# Fitting an antibody to an Inhibitor I9 domain

This site on a fungal Inhibitor I9 domain-containing protein poses a mixed chemical problem. Leucines that favor burial lie among acidic and hydroxyl-bearing side chains, so a binder must cover greasy surface while satisfying its polar neighbors.

Target sequence: MTSSVYIVRFKEDATPADVYKIKKDLVDSGAEITHEYTLIKAVAVKLPDAEISTLETHPSVAQVEKDQEVKAY

Starting antibody Fv: VH: QVQLVESGGGVAQPGRSLRLSCAASGFTFALFNMHWVRQAPGKGLEWVAGIERFTGDTYYTDSVKGRFTISRDNSRSTLYLDINSLRAEDTAVYYCARAAEKNGNWYLDLWGLGTLVTVSS VL: DIQVTQSPSSLSAFVGDRVTITCRASQGISNNFNWYQQKPGRAPKLLISSASSSHRGVPSRFTASGSGTHFTLTISSLQPEDFATYYCQQYLGGAILAFGGGTKVDIK

A model of the two together, with the target as the first chain:
């Protein structure tokens, strides 16, 4: 199963408790949060590609985007 | 590998209680709705209970309300079914099933092999 | 509770026959219908979902159609390995579901 890093942006009206619960559920189920963004209310999480459509339906999730690999010179 | 493994079945007397467990592996358990489906010997499939992935809301078929409790522990990737006041009609193979969603449509895409509950006096 | 009625309850047919299995929903508010195959002694497996016309490894001879309260599964040319019981299932809102009573298919 192929996994990638995804940027999960939460809805503006998601409460801190809503966001905490999503993060806890992901980590408890073995997902890895690789970064937390404070300015845009988002996290980076490593997840199997096949599971992303399921996460996109979460009522507190606004958007899920695949983190693009940037090649260095 | 992605799998569901049920346990906790066995022979029990009417009126007793039993806990079924379903261990999930190979996928992010917290992201999926989970269900119990049972099948009495020689009979069809009967949905028993479901639990919503995000809210934890629970749903039951009418015949088991008040006796059965579905629950989940995301940190152990495990689904449970607590069966109280066992009756002869509860004799069945109990399957654990995962629900997936695509474009607003839901389906049970992963099933365990089942665990047999036999209720006899 | 939602209810689904499936017919026929059993059938026998020759290899190569076209077979149609019908399900009717008590409420026509969900087109989220799925079909499962169960071989003797085995767990059920997903055959066709409303989200996809077929799932990986499912032969093209299996097709499903329908809307509202009337849904069908068709096997265009029955094969010996299609000996199984078939279940339809309606899903409402991601939370509540019901199965049809099943159709046992025997090969003559």
């Amino acid at each position: 199963m192929t996994s990638s890093v995804y940027i999960v942006r939460f809805k503006e009206d998601a409460t801190p408790a809503d966001v905490y619960k999503i993060k806890k559920d992901l980590v408890d189920s073995g997902a890895e949060i690789t970064h937390e963004y404070t300015l845009i209310k988002a996290v980076a999480v490593k997840l199997p590609d096949a599971e992303i459509s399921t996460l996109e339906t979460h009522p507190s999730v606004a958007q899920v985007e695949k983190d693009q690999e940037v090649k260095a010179y | 590998q992605v799998q569901l493994v049920e346990s906790g079945g066995g022979v029990a007397q009417p009126g007793r209680s039993l806990r079924l467990s379903c261990a999930a592996s190979g996928f992010t358990f917290a992201l999926f709705n989970m269900h119990w489906v049972r099948q009495a010997p020689g009979k069809g499939l009967e949905w028993v209970a479901g639990i919503e992935r995000f809210t934890g809301d629970t749903y039951y078929t009418d015949s088991v309300k008040g006796r059965f409790t579905i629950s989940r522990d995301n940190s152990r990737s495990t689904l449970y079914l607590d069966i109280n006041s066992l009756r002869a009609e509860d004799t069945a193979v109990y399957y654990c099933a995962r629900a997936a969603e695509k474009n607003g449509n839901w389906y049970l895409d992963l099933w365990g092999l089942g665990t047999l509950v036999t209720v006899s006096s | 509770d939602i209810q689904v009625t499936q017919s026929p309850s059993s059938l026998s047919a020759f290899v190569g026959d076209r077979v149609t299995i019908t399900c009717r929903a008590s409420q026509g508010i969900s087109n989220n219908f799925n079909w499962y195959q169960q071989k003797p002694g085995r767990a059920p497996k997903l055959l066709i979902s409303s989200a996809s016309s077929s799932h990986r490894g499912v032969p093209s001879r299996f097709t499903a159609s329908g809307s509202g309260t009337h849904f069908t599964l068709t096997i265009s040319s029955l094969q010996p390995e299609d000996f199984a019981t078939y279940y339809c299932q309606q899903y409402l809102g991601g939370a509540i579901l019901a199965f049809g009573g099943g159709t046992k298919v025997d090969i003559k």

H: and L: mark the binder's heavy and light chains, each numbered sequentially; target residues have no prefix. All structures and binding outcomes here are computed by a model, not measured. Each variant is built on and compared with the reference, the best design so far.

## H:Thr28Asn

Problem: Does H:Thr28Asn make the association less stable?

Solution: Yes, it is predicted to be less stable. In CDR-H1, threonine packs against Ser29 and Leu47 and hydrogen-bonds to Glu51 through both backbone and side chain. With asparagine, the model cannot place the antibody reliably. Threonine's compact pairing of methyl and hydroxyl probably suits this mixed patch.

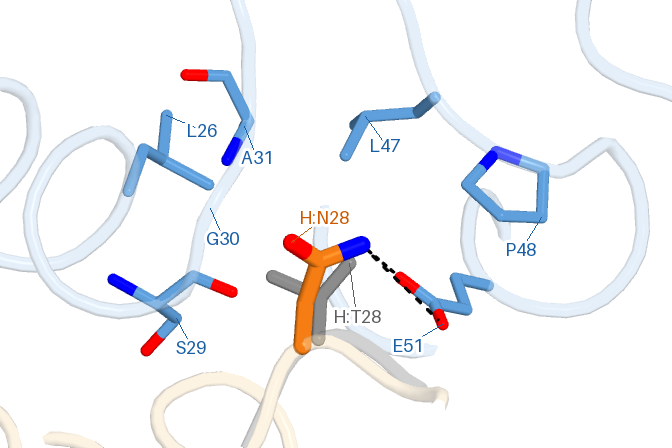
H:Thr28Asn near Ser29, Leu47 and Glu51, with the old side chain gray, the new one orange and target residues blue. In every panel, a dashed line is a polar contact in that particular model; the text counts only contacts that most of the models share.

## H:Phe27Leu + L:Tyr91Asp

Problem: Would I regret ordering H:Phe27Leu + L:Tyr91Asp?

Solution: No, predicted binding improves, and this becomes the reference. H:27 only grazes Ser29 and Glu51 either way, and L:91, in CDR-L3, makes no lasting contact. However, H:Phe32 now packs against Thr54, and H:Arg53 gains hydrogen bonds to the backbone of Thr54 and Thr57. The benefit seems indirect, and neither change can be credited alone.

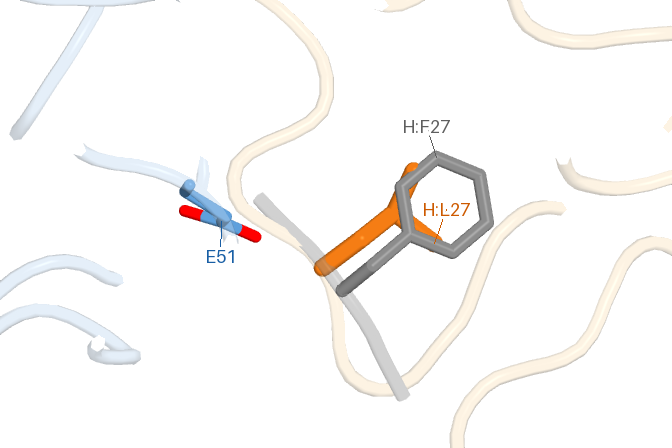
H:Phe27Leu beside Glu51.

## H:Ala100Ser + L:Ile96Arg

Problem: Weaker or stronger: the binder with H:Ala100Ser + L:Ile96Arg?

Solution: Stronger in the prediction, so both changes join the reference. H:100, in CDR-H3, just brushes Thr54 before and after, while L:96 never settles against the target. The contacts do not explain the gain.

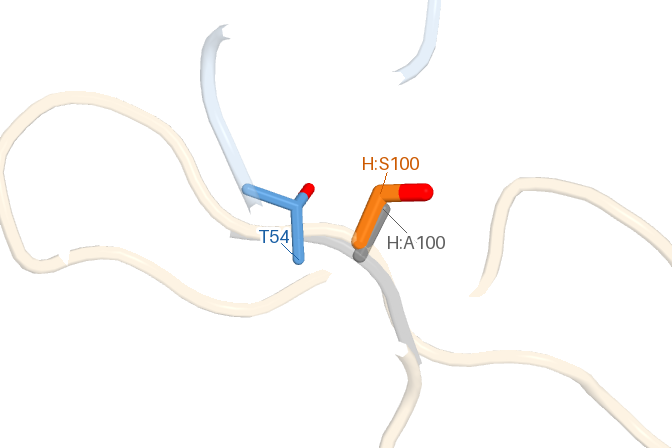
H:Ala100Ser beside Thr54.

## H:Leu27Tyr + H:Leu31Phe

Problem: Does H:Leu27Tyr + H:Leu31Phe destabilize the association?

Solution: Yes, modelled stability falls. H:27 stays peripheral. Phenylalanine at H:31 keeps leucine's packing on Leu26 and Leu55 but trades Glu51 for His58. H:Thr28 shifts from Leu47 to Leu26 and Ser29, H:Phe29 replaces H:Ala30 in hydrogen-bonding to Ser29, and H:Arg53 loses its bond to the Thr57 backbone. The added bulk may displace CDR-H1.

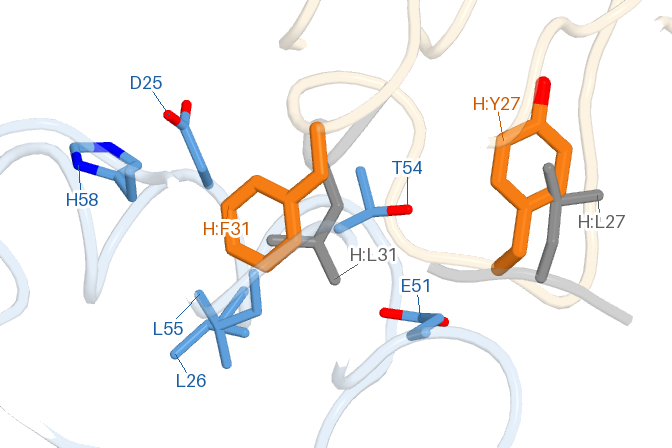
H:Leu27Tyr + H:Leu31Phe near Leu26, Glu51, Leu55 and His58.

## H:Phe54Asn + H:Ser100Arg

Problem: Is H:Phe54Asn + H:Ser100Arg an order I'd regret?

Solution: Probably; predicted binding gets much worse. Asparagine at H:54, in CDR-H2, retains the backbone hydrogen bond to Lys21 and contact with His58 and Pro59, but loses phenylalanine's packing against Lys21. H:Arg100 reaches Ala50, packing there and bonding to its backbone, while H:Lys102 leaves Ser53. Lost aromatic surface or a disturbed CDR-H3 could be responsible.

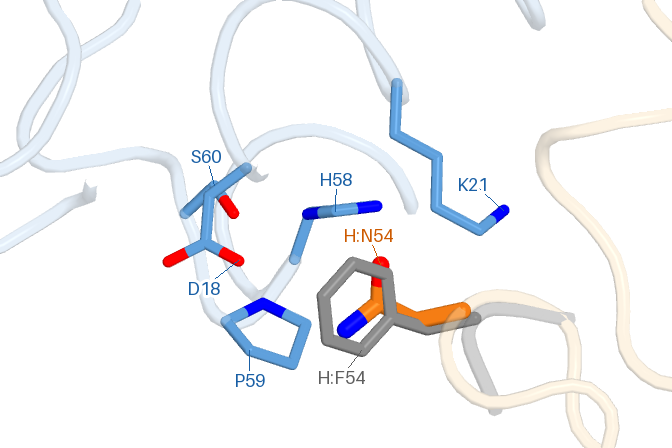
H:Phe54Asn near Lys21, His58 and Pro59.

## H:Leu27Tyr + H:Leu31Met

Problem: Is the binder weaker or stronger with H:Leu27Tyr + H:Leu31Met?

Solution: Far weaker, the model predicts, and no dependable pose emerges. H:Leu31 packs against Leu26, Glu51 and Leu55 in the reference, and flexible methionine may fill that space less well. Tyrosine at H:27 is common to this and the H:Phe31 variant, though, so it could contribute to both losses.

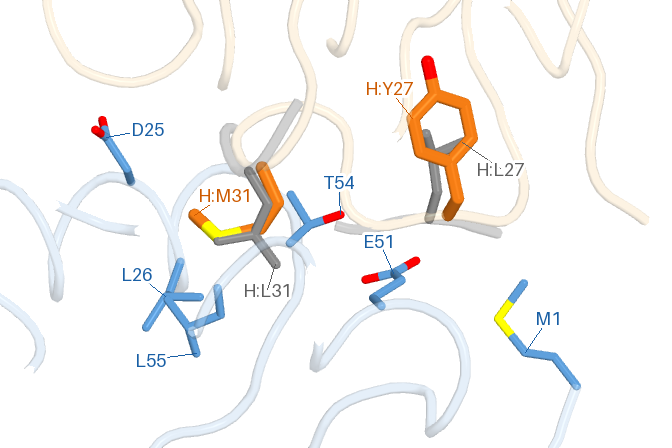
H:Leu27Tyr + H:Leu31Met near Leu26, Glu51 and Leu55.

## H:Leu27Phe + H:Thr28Leu

Problem: Does H:Leu27Phe + H:Thr28Leu make the complex less stable?

Solution: Yes, predicted stability drops sharply, and the binding position becomes uncertain. H:27 merely returns to its starting residue, which casts suspicion on H:28. Leucine has no hydroxyl to offer Glu51 and, like asparagine, lacks threonine's beta-branched shape.

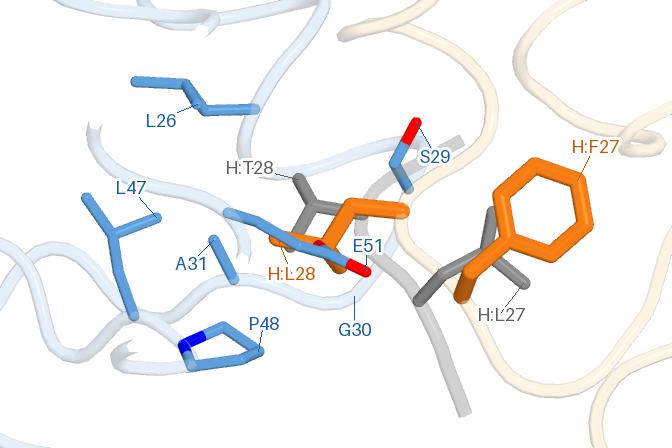
H:Leu27Phe + H:Thr28Leu near Ser29, Leu47 and Glu51.

## H:Phe29Leu + H:Phe54Ile

Problem: Would I regret choosing H:Phe29Leu + H:Phe54Ile?

Solution: Probably; computed binding is much worse. H:29 only skims Ser29 in either form. H:Ile54 keeps the backbone bond to Lys21 and touches His58 and Pro59 but no longer packs against Lys21. H:Thr28 gains Ser29, while H:Arg53 loses His58 and H:Lys102 loses Ser53. Hydrophobicity alone may not replace the H:54 ring, although shrinking H:29 could also unsettle its loop.

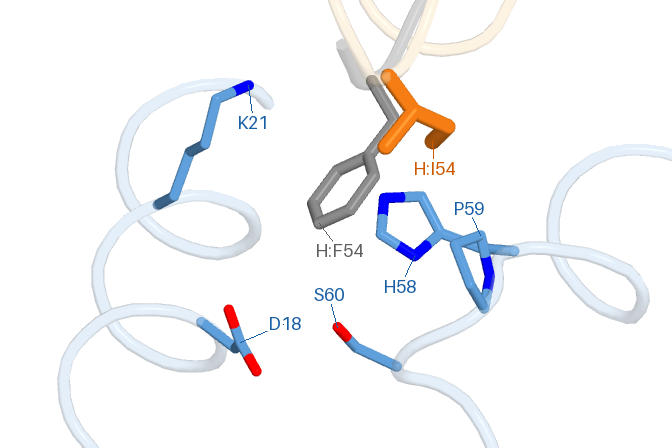
H:Phe54Ile near Lys21, His58 and Pro59.

## H:Phe32Trp + H:Arg53Lys

Problem: Weaker or stronger with H:Phe32Trp + H:Arg53Lys?

Solution: Predicted to be far weaker, with no trustworthy placement. In the reference, H:Phe32 lies against Glu51 and Thr54, while H:Arg53 hydrogen-bonds to Thr54 and Thr57 and packs on His58. Tryptophan may be too large, and lysine keeps the charge without arginine's broad array of hydrogen-bond donors.

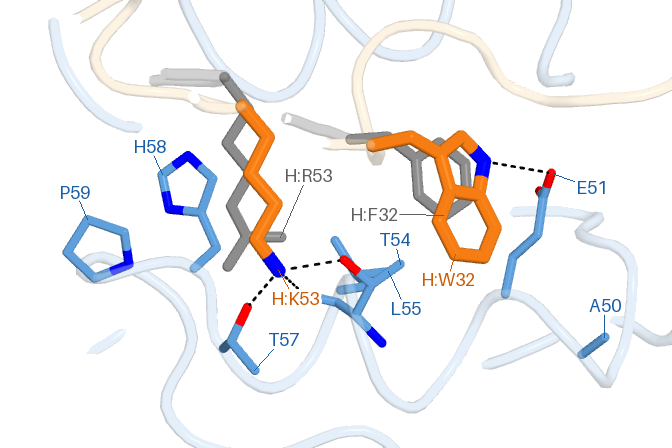
H:Phe32Trp + H:Arg53Lys near Glu51, Thr54, Thr57 and His58.

## H:Phe32Trp + H:Phe54Gly

Problem: Does H:Phe32Trp + H:Phe54Gly loosen the association?

Solution: Yes, greatly in the prediction, which settles on no clear arrangement. Glycine removes the ring that covers Lys21, His58 and Pro59, while tryptophan may crowd Glu51 and Thr54. Their effects cannot be separated.

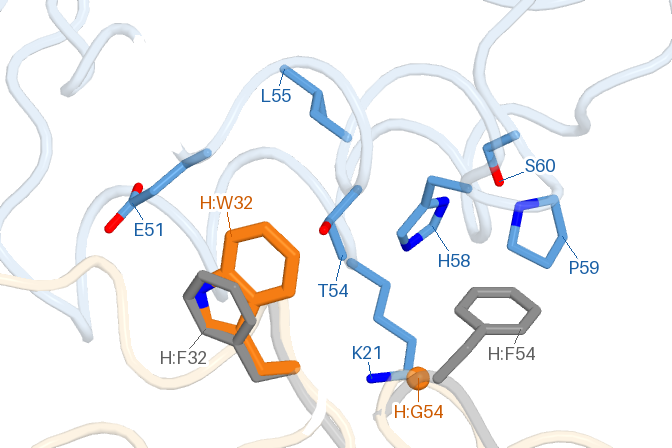
H:Phe32Trp + H:Phe54Gly laid onto the reference pose, near Lys21, Glu51, Thr54, His58 and Pro59.

## H:Phe29Leu + H:Leu31Met

Problem: Would ordering H:Phe29Leu + H:Leu31Met be a cause for regret?

Solution: Probably; expected binding is far worse, and the pose is unresolved. Methionine may disturb the packing on Leu26 and Leu55, and H:Phe29, despite its scant contact, may support CDR-H1. Each change also appears in another much weaker pair, but neither is tested alone.

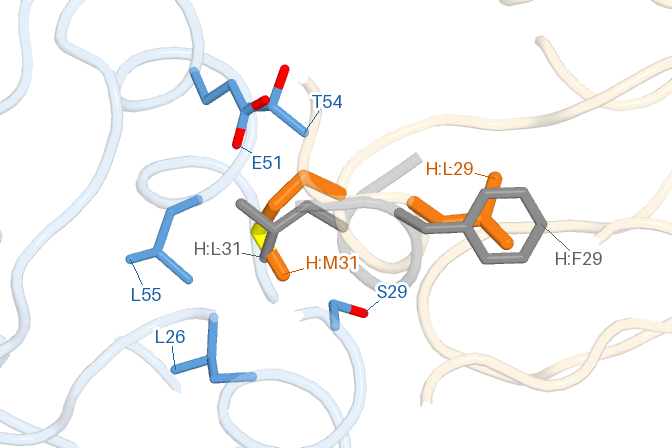
H:Phe29Leu + H:Leu31Met near Leu26, Ser29 and Leu55.

## H:Phe32Tyr + H:Phe54Leu

Problem: Does H:Phe32Tyr + H:Phe54Leu give a weaker or stronger binder?

Solution: A far weaker one in the model, with no convincing docked position. Tyrosine adds a hydroxyl that may not fit beside Glu51 and Thr54, and leucine gives up the flat face presented to His58 and Pro59. Either could account for the loss.

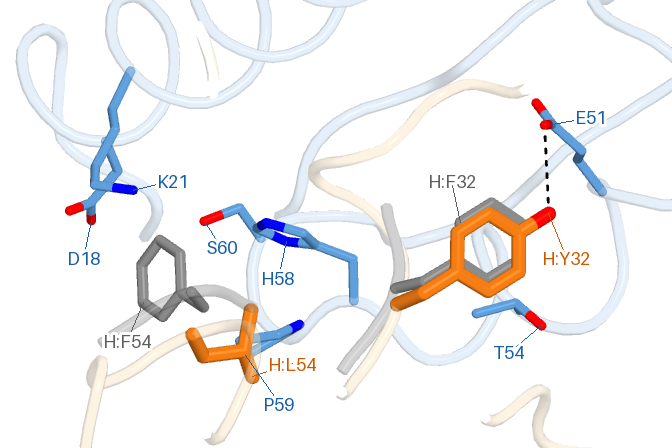
H:Phe32Tyr + H:Phe54Leu near Glu51, Thr54, His58 and Pro59.

## H:Phe32Leu

Problem: Does H:Phe32Leu make the association less stable?

Solution: Yes, it is predicted to be much less stable, and the model loses confidence in the pose. This change isolates H:32. Leucine is still hydrophobic, so the fit against Glu51 and Thr54 probably depends on phenylalanine's size and shape, consistent with the tyrosine and tryptophan pairs.

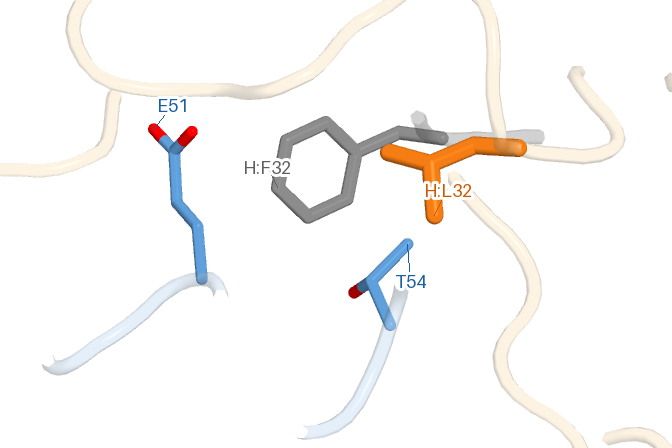
H:Phe32Leu beside Glu51 and Thr54.

## H:Glu101Asn

Problem: Is H:Glu101Asn something I'd regret ordering?

Solution: No, predicted binding improves greatly, making this the reference. Both residues hydrogen-bond through their backbone to Ser53 and Thr54, pack against Thr54 and Thr57, and hydrogen-bond to Thr57. Elsewhere, H:Phe54 gains Asp18 and H:Trp106 leaves Thr54. Since the CDR-H3 residue keeps its own contacts, the gain may come from shortening it or removing negative charge near an acidic surface.

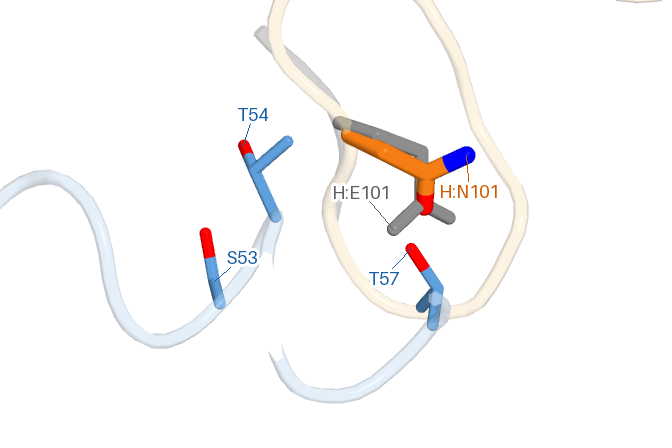
H:Glu101Asn near Ser53, Thr54 and Thr57.

## H:Asn101Ser

Problem: Weaker or stronger: the binder with H:Asn101Ser?

Solution: Neither; predicted binding is about the same, and the reference keeps asparagine. Serine preserves the contacts with Ser53, Thr54 and Thr57, and H:Phe54 regains its backbone bond to Lys21. A short, neutral, polar side chain appears sufficient.

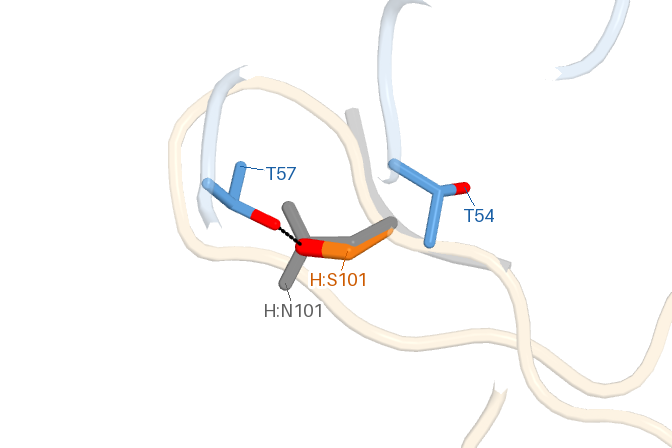
H:Asn101Ser beside Thr54 and Thr57.

## H:Asn103Thr

Problem: Does H:Asn103Thr destabilize the complex?

Solution: No, computed stability is about the same, and the reference stands. Either residue only grazes Thr57, which probably explains the tolerance. Framework residue H:Val2 loses contact with Met1 at no evident cost.

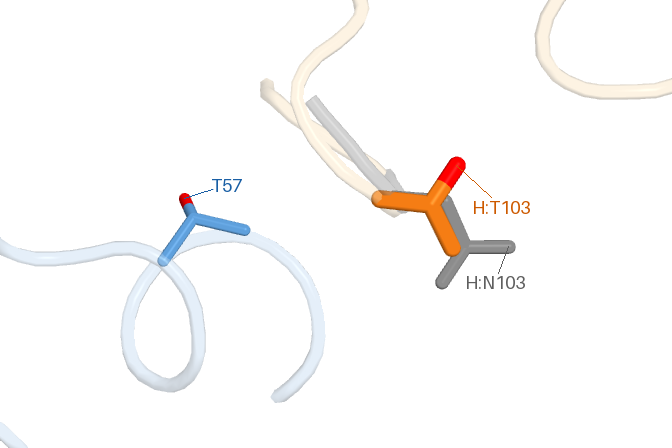
H:Asn103Thr beside Thr57.

## What this target wants

The best design carries H:Phe27Leu + H:Ala100Ser + H:Glu101Asn + L:Tyr91Asp + L:Ile96Arg. It is predicted to bind far better than the start, with a confidently modelled interface.

Final sequence: VH: QVQLVESGGGVAQPGRSLRLSCAASGLTFALFNMHWVRQAPGKGLEWVAGIERFTGDTYYTDSVKGRFTISRDNSRSTLYLDINSLRAEDTAVYYCARASNKNGNWYLDLWGLGTLVTVSS VL: DIQVTQSPSSLSAFVGDRVTITCRASQGISNNFNWYQQKPGRAPKLLISSASSSHRGVPSRFTASGSGTHFTLTISSLQPEDFATYYCQQDLGGARLAFGGGTKVDIK

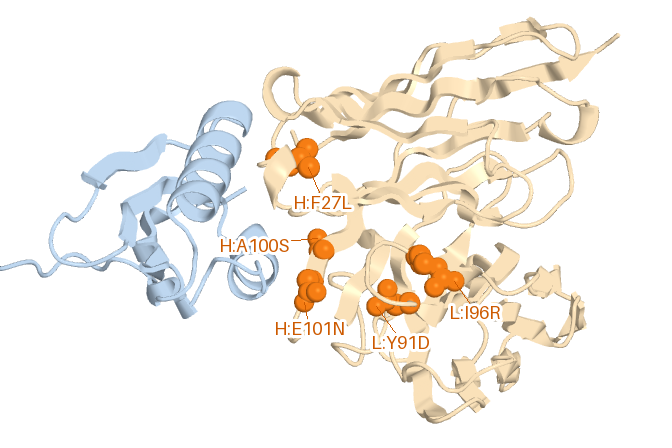
The final complex, with the target pale blue, the binder pale orange and side chains that differ from the start as orange spheres.

The heavy chain carries the interface. In CDR-H1, the predictions favor threonine at H:28 for Leu47 and Glu51, leucine at H:31 for Leu26 and Leu55, and phenylalanine at H:32 for Glu51 and Thr54. In CDR-H2, they favor arginine's hydrogen bonds from H:53 to Thr54 and Thr57, and an aromatic ring at H:54 against His58 and Pro59. The evidence for H:31, H:53 and H:54 comes only from paired changes. H:Ala30 and framework residues H:Asn74 and H:Ser75 add untested contacts around Asp25, Asp28 and Ser29.

In CDR-H3, the predictions favor a short, neutral, polar residue at H:101, either asparagine or serine, while H:103 accepts asparagine or threonine. They argue against glutamate at H:101, against replacing H:Thr28 or H:Phe32, and against assuming that one hydrophobic side chain can stand in for another.